Designing a nanobody against ribosome-binding factor A

The target is ribosome-binding factor A from the Parcubacteria group, a bacterial protein that helps the small ribosomal subunit mature.

Target sequence: MKTTKAEKMREAIRHAAAEFMAEASNRTSLVTVTNVHLAKRGDSATVLITVFPDDKEKEALEFASRQGGALRDFISKRISLQRVPYISFALDVGEKNRQKLDELSNS

The site combines exposed strands, carrying H37, T46 and the stretch from Y86 to L91, with a neighboring helical surface around K58, L61 and S65.

The binder is a 124-residue nanobody: QVQLVESVGGLVQPGDSLRLSCAASGPNFDRYSMAWFRQVPGKEREFVSHIFPSGLTYYADSVEGRFTISRDSAKRTVYLQMNTLAPEDTAAYYCAAISGGSYSYDFQEFVDSWGQGTLVTVSS

Predicted structure:
């Protein structure tokens, strides 16, 4: 099957984000990039992550939010894009369900 | 900063469909995550659905497959299509806007602006 231009862009962003996050966060928590959701127009992307240990999830998301500019710069230097998309971060869907389960076990 | 106005809800029968809309005013609509929450009187406000700036969507387990969230940048509006409504869907529905570069599934903590809420009643 042919890989579309959008699919190539999404994978390039995922790879760059994974590399960036591995360098930035390997001592306080393990952050893994699991996927990237790219807008149809390519002007926005949501980077999906998981975080270990679980109690570091909020901290990791807050850290990632402060790194948006640095990540965009990192991407611009590694990928030939006409315009680097706006980057947001979100926990993976499976991680959301696991966190909900933990909350219920404490009540 | 952003102001949100939900459409009028309604009274419907089990199995019916209803579409809610939420019009946003103010700058940077395209940078907000938009979400729907609902609240049954006497209970905590609960998450229903979320749509990210990229178009990525999340749903609560109780509505997945029946509800669809979408957004229209030109109209600065977010929608909630509610299909196969049941009495347990009766609640006040709230539109929410969440700004920033990082998003958590714990949306209430990060909500910048809430709509006024609109009542949806599914008769039993």
């Amino acid at each position: 099957m042919k890989t579309t231009k959008a699919e190539k862009m999404r994978e390039a962003i995922r790879h760059a984000a994974a590399e960036f996050m591995a360098e930035a966060s390997n001592r306080t928590s393990l952050v893994t990039v699991t996927n990237v959701h790219l807008a149809k127009r390519g002007d926005s992307a949501t980077v999906l992550i998981t975080v270990f240990p679980d109690d570091k999830e909020k901290e990791a998301l807050e850290f990632a939010s402060r790194q948006g500019g640095a990540l965009r710069d990192f991407i611009s230097k590694r990928i030939s894009l006409q315009r680097v998309p706006y980057i947001s971060f979100a926990l993976d869907v499976g991680e959301k369900n696991r966190q909900k389960l933990d909350e219920l076990s404490n009540s | 900063q952003v102001q949100l106005v939900e459409s009028v809800g309604g009274l419907v029968q089990p199995g019916d469909s209803l579409r809610l809309s939420c019009a946003a005013s103010g700058p940077n609509f395209d940078r907000y995550s938009m979400a729907w929450f609902r609240q049954v009187p006497g209970k905590e406000r609960e998450f229903v659905s979320h749509i990210f700036p990229s178009g990525l969507t999340y749903y609560a387990d109780s509505v997945e497959g029946r509800f669809t969230i979408s957004r229209d940048s030109a109209k600065r509006t977010v929608y909630l299509q509610m299909n196969t409504l049941a009495p347990e869907d009766t609640a006040a529905y709230y539109c929410a806007a969440i700004s920033g570069g990082s998003y958590s599934y714990d949306f209430q903590e990060f909500v910048d602006s809430w709509g006024q809420g609109t009542l949806v009643t599914v008769s039993s």

Residues are numbered sequentially along each chain, without an antibody numbering scheme. At the start, the binder's CDR1 touches target Y86, CDR2 lies across the strands, and CDR3 meets both the backbone of target F89 and the helix. All structures and binding outcomes here are computed predictions, not measurements. Each variant is built on the current lead and compared with it.

1. With L56→R, Y59→R and G101→F, computed binding goes down sharply. Binder L56 had rested against target H37 and T46, G101 made a backbone hydrogen bond with target F89, and Y59 had no steady contact. The variant cannot be placed reliably. Added charge or crowding could be responsible, but the swaps cannot be separated.

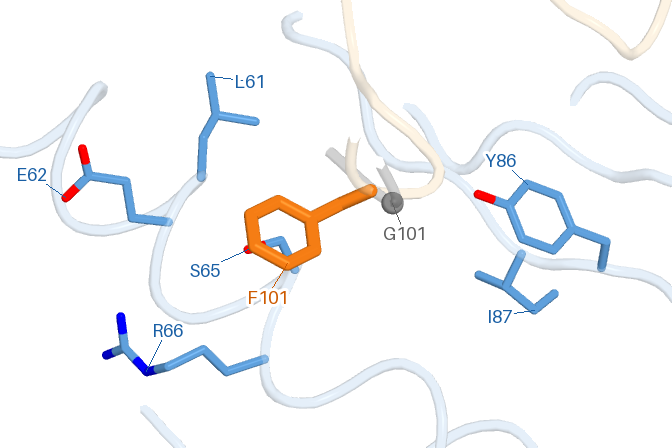
G101→F is overlaid on the earlier pose near target L61, S65 and Y86, with the old side chain gray, the new one orange and target residues blue. Only one of the repeated predictions is pictured each time, with dashes for its possible hydrogen bonds; the text follows the consensus of the predictions, so the two can differ.

2. The combination of F52→W, Y103→D and Y105→F is predicted to be very damaging. Binder F52 had sat against target T46 and A90, Y103 bonded to target F89 through its backbone, and Y105 only grazed target L91 and K96. No dependable pose emerges, so the cause stays open.

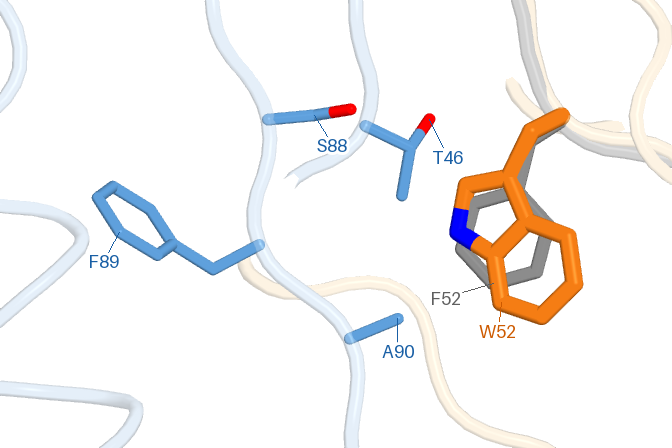
F52→W is overlaid on the earlier pose beside target T46, S88, F89 and A90.

3. S54→T, L56→Y and G101→R bring a large fall in computed binding. Binder S54 had hydrogen-bonded to target H37 and T46, with L56 against the same residues and G101 at the backbone of target F89. Every swap adds bulk, which may explain the lack of a convincing pose. The starting design remains the lead.

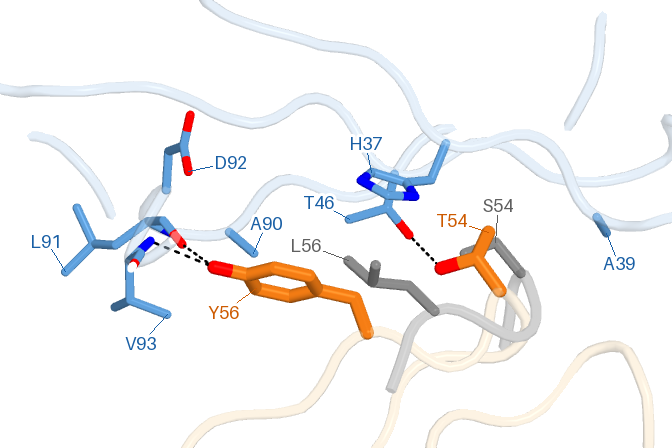
S54→T and L56→Y are shown near target H37, A39 and T46.

4. Y58→R is predicted to be tolerated, with no clear gain. Like the tyrosine, arginine hydrogen-bonds to the backbone of target L91 and lies against V93, plausibly because it too offers a long body ending in a donor. Elsewhere, binder S102 loses target L61 and S65, and Y103 loses its bond to target F89. The swap is not kept.

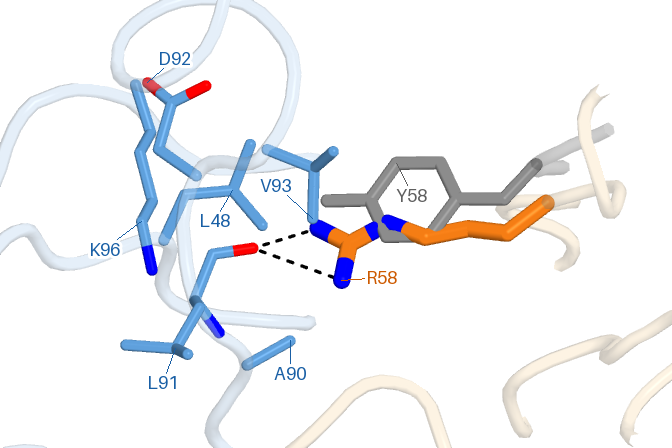
Y58→R is shown beside target L91, D92 and V93.

5. After Y103→G, computed binding goes up greatly. The tyrosine's contact was a backbone hydrogen bond with target F89, which glycine preserves. Binder F110 now reaches target L61, although G101 loses its bond to target F89 and S102 its bond to target L61. Removing the ring probably gives the loop room or flexibility to settle. This becomes the current lead.

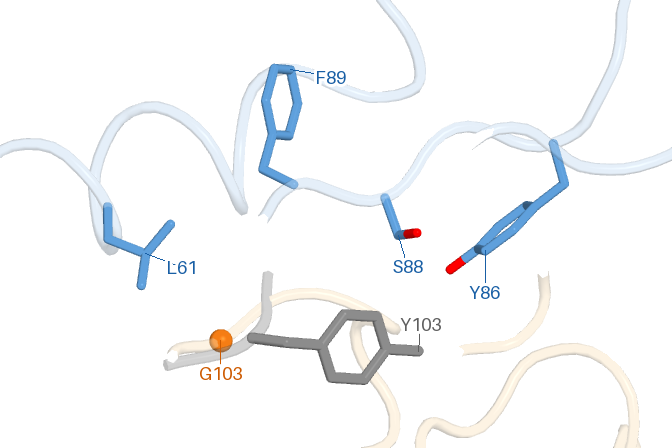
Y103→G is shown near target L61, Y86, S88 and F89.

6. S104→A leaves computed binding about level. Both side chains are small and touch target L91, so the hydroxyl seems dispensable in this setting. Serine stays.

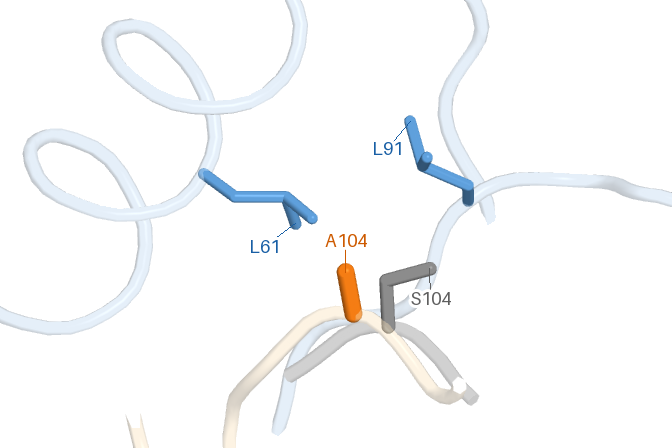
S104→A is shown with target L61 and L91.

7. Together, M34→I, D106→S and F107→Y are predicted to be tolerated. Binder positions 34 and 106 have no steady contact before or after. F107 had lain against target K58, L61 and L91, whereas the more polar tyrosine retains only K58. The lead is unchanged.

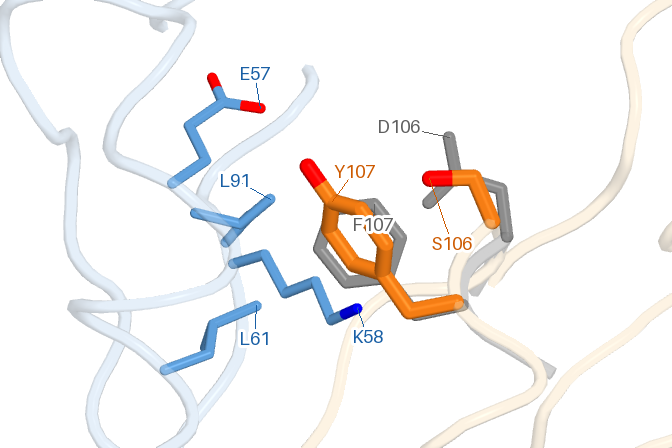
F107→Y and D106→S are shown near target E57, K58, L61 and L91.

8. The set M34→I, F52→Y and F107→Y is predicted to be advantageous. Binder I34 stays off the target, and Y52 keeps the contacts with target T46 and A90. Y107 gives up target L61 and L91 but lies against E57 and K58, hydrogen-bonding to E57, whose carboxylate suits a hydroxyl. Binder Y58 also gains a bond to the backbone of target V93. No swap is isolated, and all three enter the current lead.

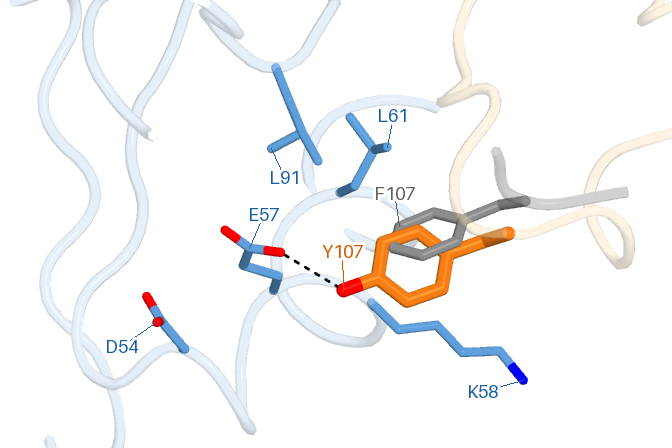
F107→Y is shown among target D54, E57, K58, L61 and L91.

9. S104→A is tried on this newer lead, and computed binding goes down. Either residue touches target L91, so the contacts do not explain the loss. Compared with variant 6, this suggests that a swap's effect depends on the surrounding sequence. It is not kept.

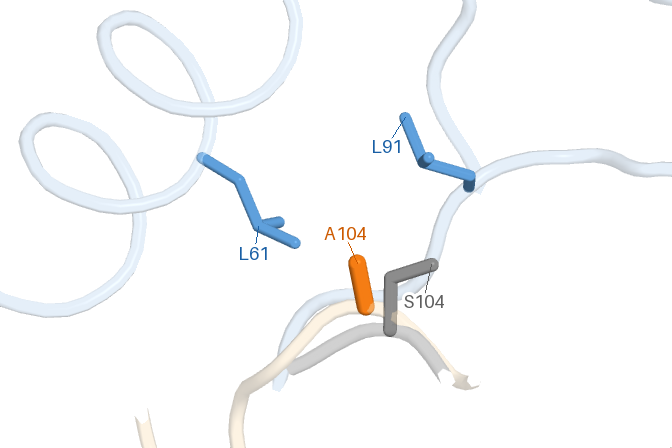
S104→A is shown beside target L61 and L91.

10. R31→G, Y107→G and E109→D are predicted to be strongly damaging. The glycines give up target Y86 at position 31, and target E57 and K58 at 107. The shorter D109 keeps its salt bridge to target K58 but no longer packs against it. Binder Y58 and G100 lose their bonds to target V93 and Y86, while S102 trades packing on target S65 for a hydrogen bond. The combined loss of contact surface is a likely cause.

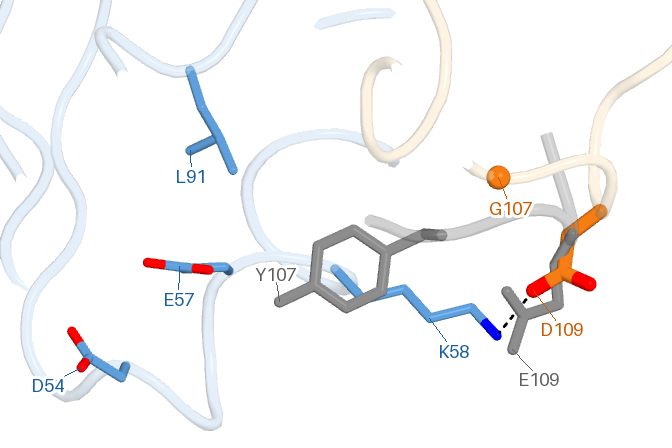
Y107→G and E109→D are shown near target D54, E57 and K58.

11. With Y105→A, Y107→R and F110→W, computed binding drops steeply. Binder A105 no longer reaches target V93. R107 replaces the tyrosine's contacts with a salt bridge to target E57, but sits near the positive K96. W110 adds target K58 to the L61 and E62 that phenylalanine covered. Binder S54, Y58 and S104 also lose contacts with target S44, V93 and L91, respectively. The new interactions apparently cannot offset the losses and possible repulsion.

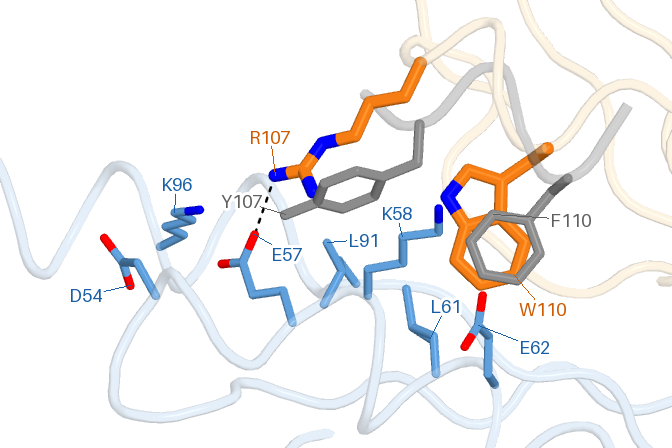
F110→W and Y107→R are shown near target E57, K58, L61, E62 and K96.

12. S99→N alone is predicted to be damaging. Neither residue touches the target steadily, so any effect is presumably indirect, perhaps through the shape of CDR3. The lead keeps serine.

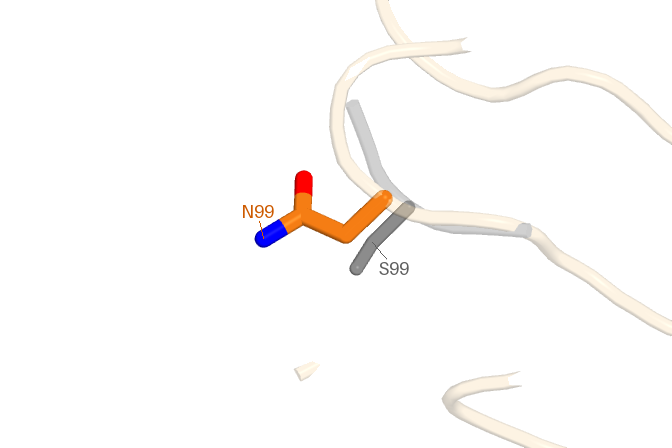
S99→N is shown, with no target residue close enough to be drawn.

13. G103→E sends computed binding far down. The glycine had bonded to the backbone of target F89, and with glutamate no trustworthy pose remains. Since tyrosine also fares much worse than glycine, charge is unlikely to be the whole story. This position probably needs minimal bulk or glycine's backbone freedom.

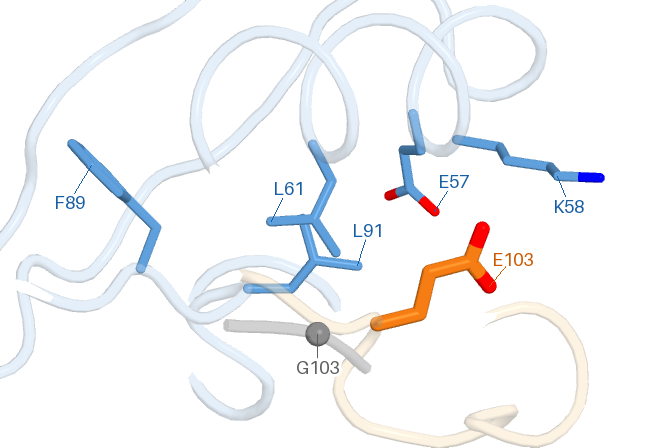
G103→E is overlaid on the earlier pose near target E57, L61, F89 and L91.

14. D106→S makes no clear difference to computed binding. The aspartate sits near the similarly negative target E57, while serine has no steady contact. Relieving that possible repulsion seems worth little, and aspartate stays.

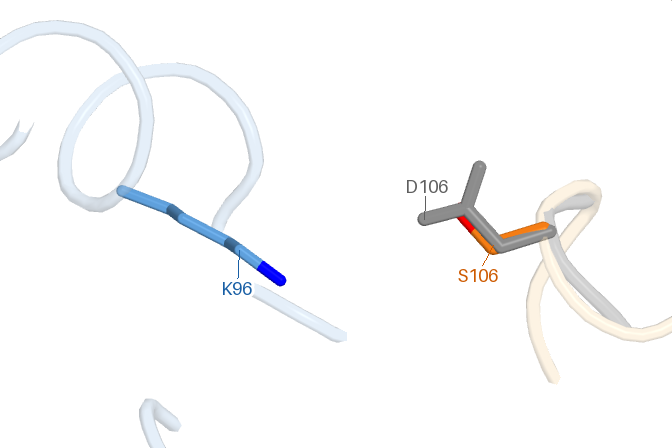
D106→S is shown with target K96.

15. S54→T, S104→L and F110→P are predicted to be severely damaging, and the variant cannot be positioned with confidence. Binder S54 had hydrogen-bonded to target H37, T46 and S44, S104 touched target L91, and F110 covered target L61 and E62. Threonine and leucine may crowd their sites, while proline removes an aromatic face and constrains the backbone. Any of these could be responsible.

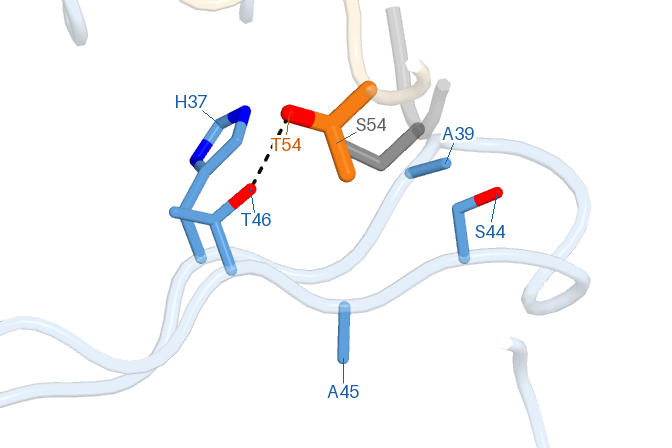
S54→T is shown among target H37, A39, S44, A45 and T46.

16. When S99→N, S104→A and V111→F come together, computed binding goes up. Binder positions 99 and 111 remain without steady contact, and A104 touches target L91 as serine did. The gains lie elsewhere: binder P53 meets target Y86, S54 packs against target T46, and F110 reaches target K58. The first two swaps each lowered computed binding on this same lead, so V111→F may act indirectly or in concert with them, though it is never tested alone. All three are kept.

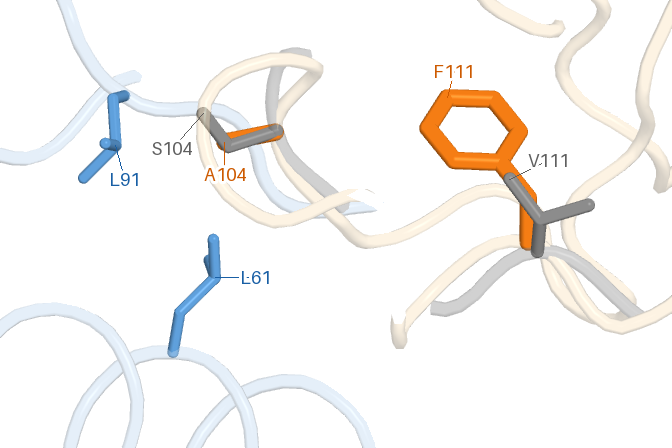
S104→A and V111→F are shown with target L61 and L91.

Variant 16 is the best design overall, with a confidently modelled interface and far better predicted binding than the start. It carries M34→I, F52→Y, S99→N, Y103→G, S104→A, F107→Y and V111→F.

Final sequence: QVQLVESVGGLVQPGDSLRLSCAASGPNFDRYSIAWFRQVPGKEREFVSHIYPSGLTYYADSVEGRFTISRDSAKRTVYLQMNTLAPEDTAAYYCAAINGGSGAYDYQEFFDSWGQGTLVTVSS

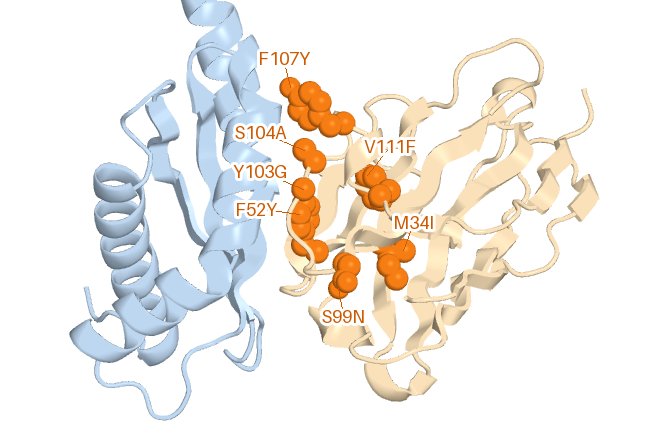
The final complex shows the target in pale blue, the binder in pale orange and the side chains that differ from the start as orange spheres.

The predictions favor a binder that follows the target's strands closely. The clearest preference is glycine at binder 103, bonding to the backbone of target F89, with small residues beside it at 102 and 104. In CDR2, the favored designs keep an aromatic ring at 52 over target T46 and A90, serine at 54 bonding to target H37 and T46, and leucine at 56. Position 58 accepts tyrosine or arginine as a donor to the backbone of target L91. Binder R31 and P53 cover target Y86, and Y105 covers target V93.

On the helix, the predictions favor aromatic packing combined with matched polar groups: binder Y107 bonding to target E57, E109 pairing with target K58, and F110 over target L61 and E62. Binder D106 ends up paired with target K96, though its replacement was tolerated earlier.

Above all, the predictions argue against a large side chain at 103. More tentatively, because these swaps came in groups, they disfavor added bulk at 54, 56 and 101, and removing the rings at 105, 107 or 110.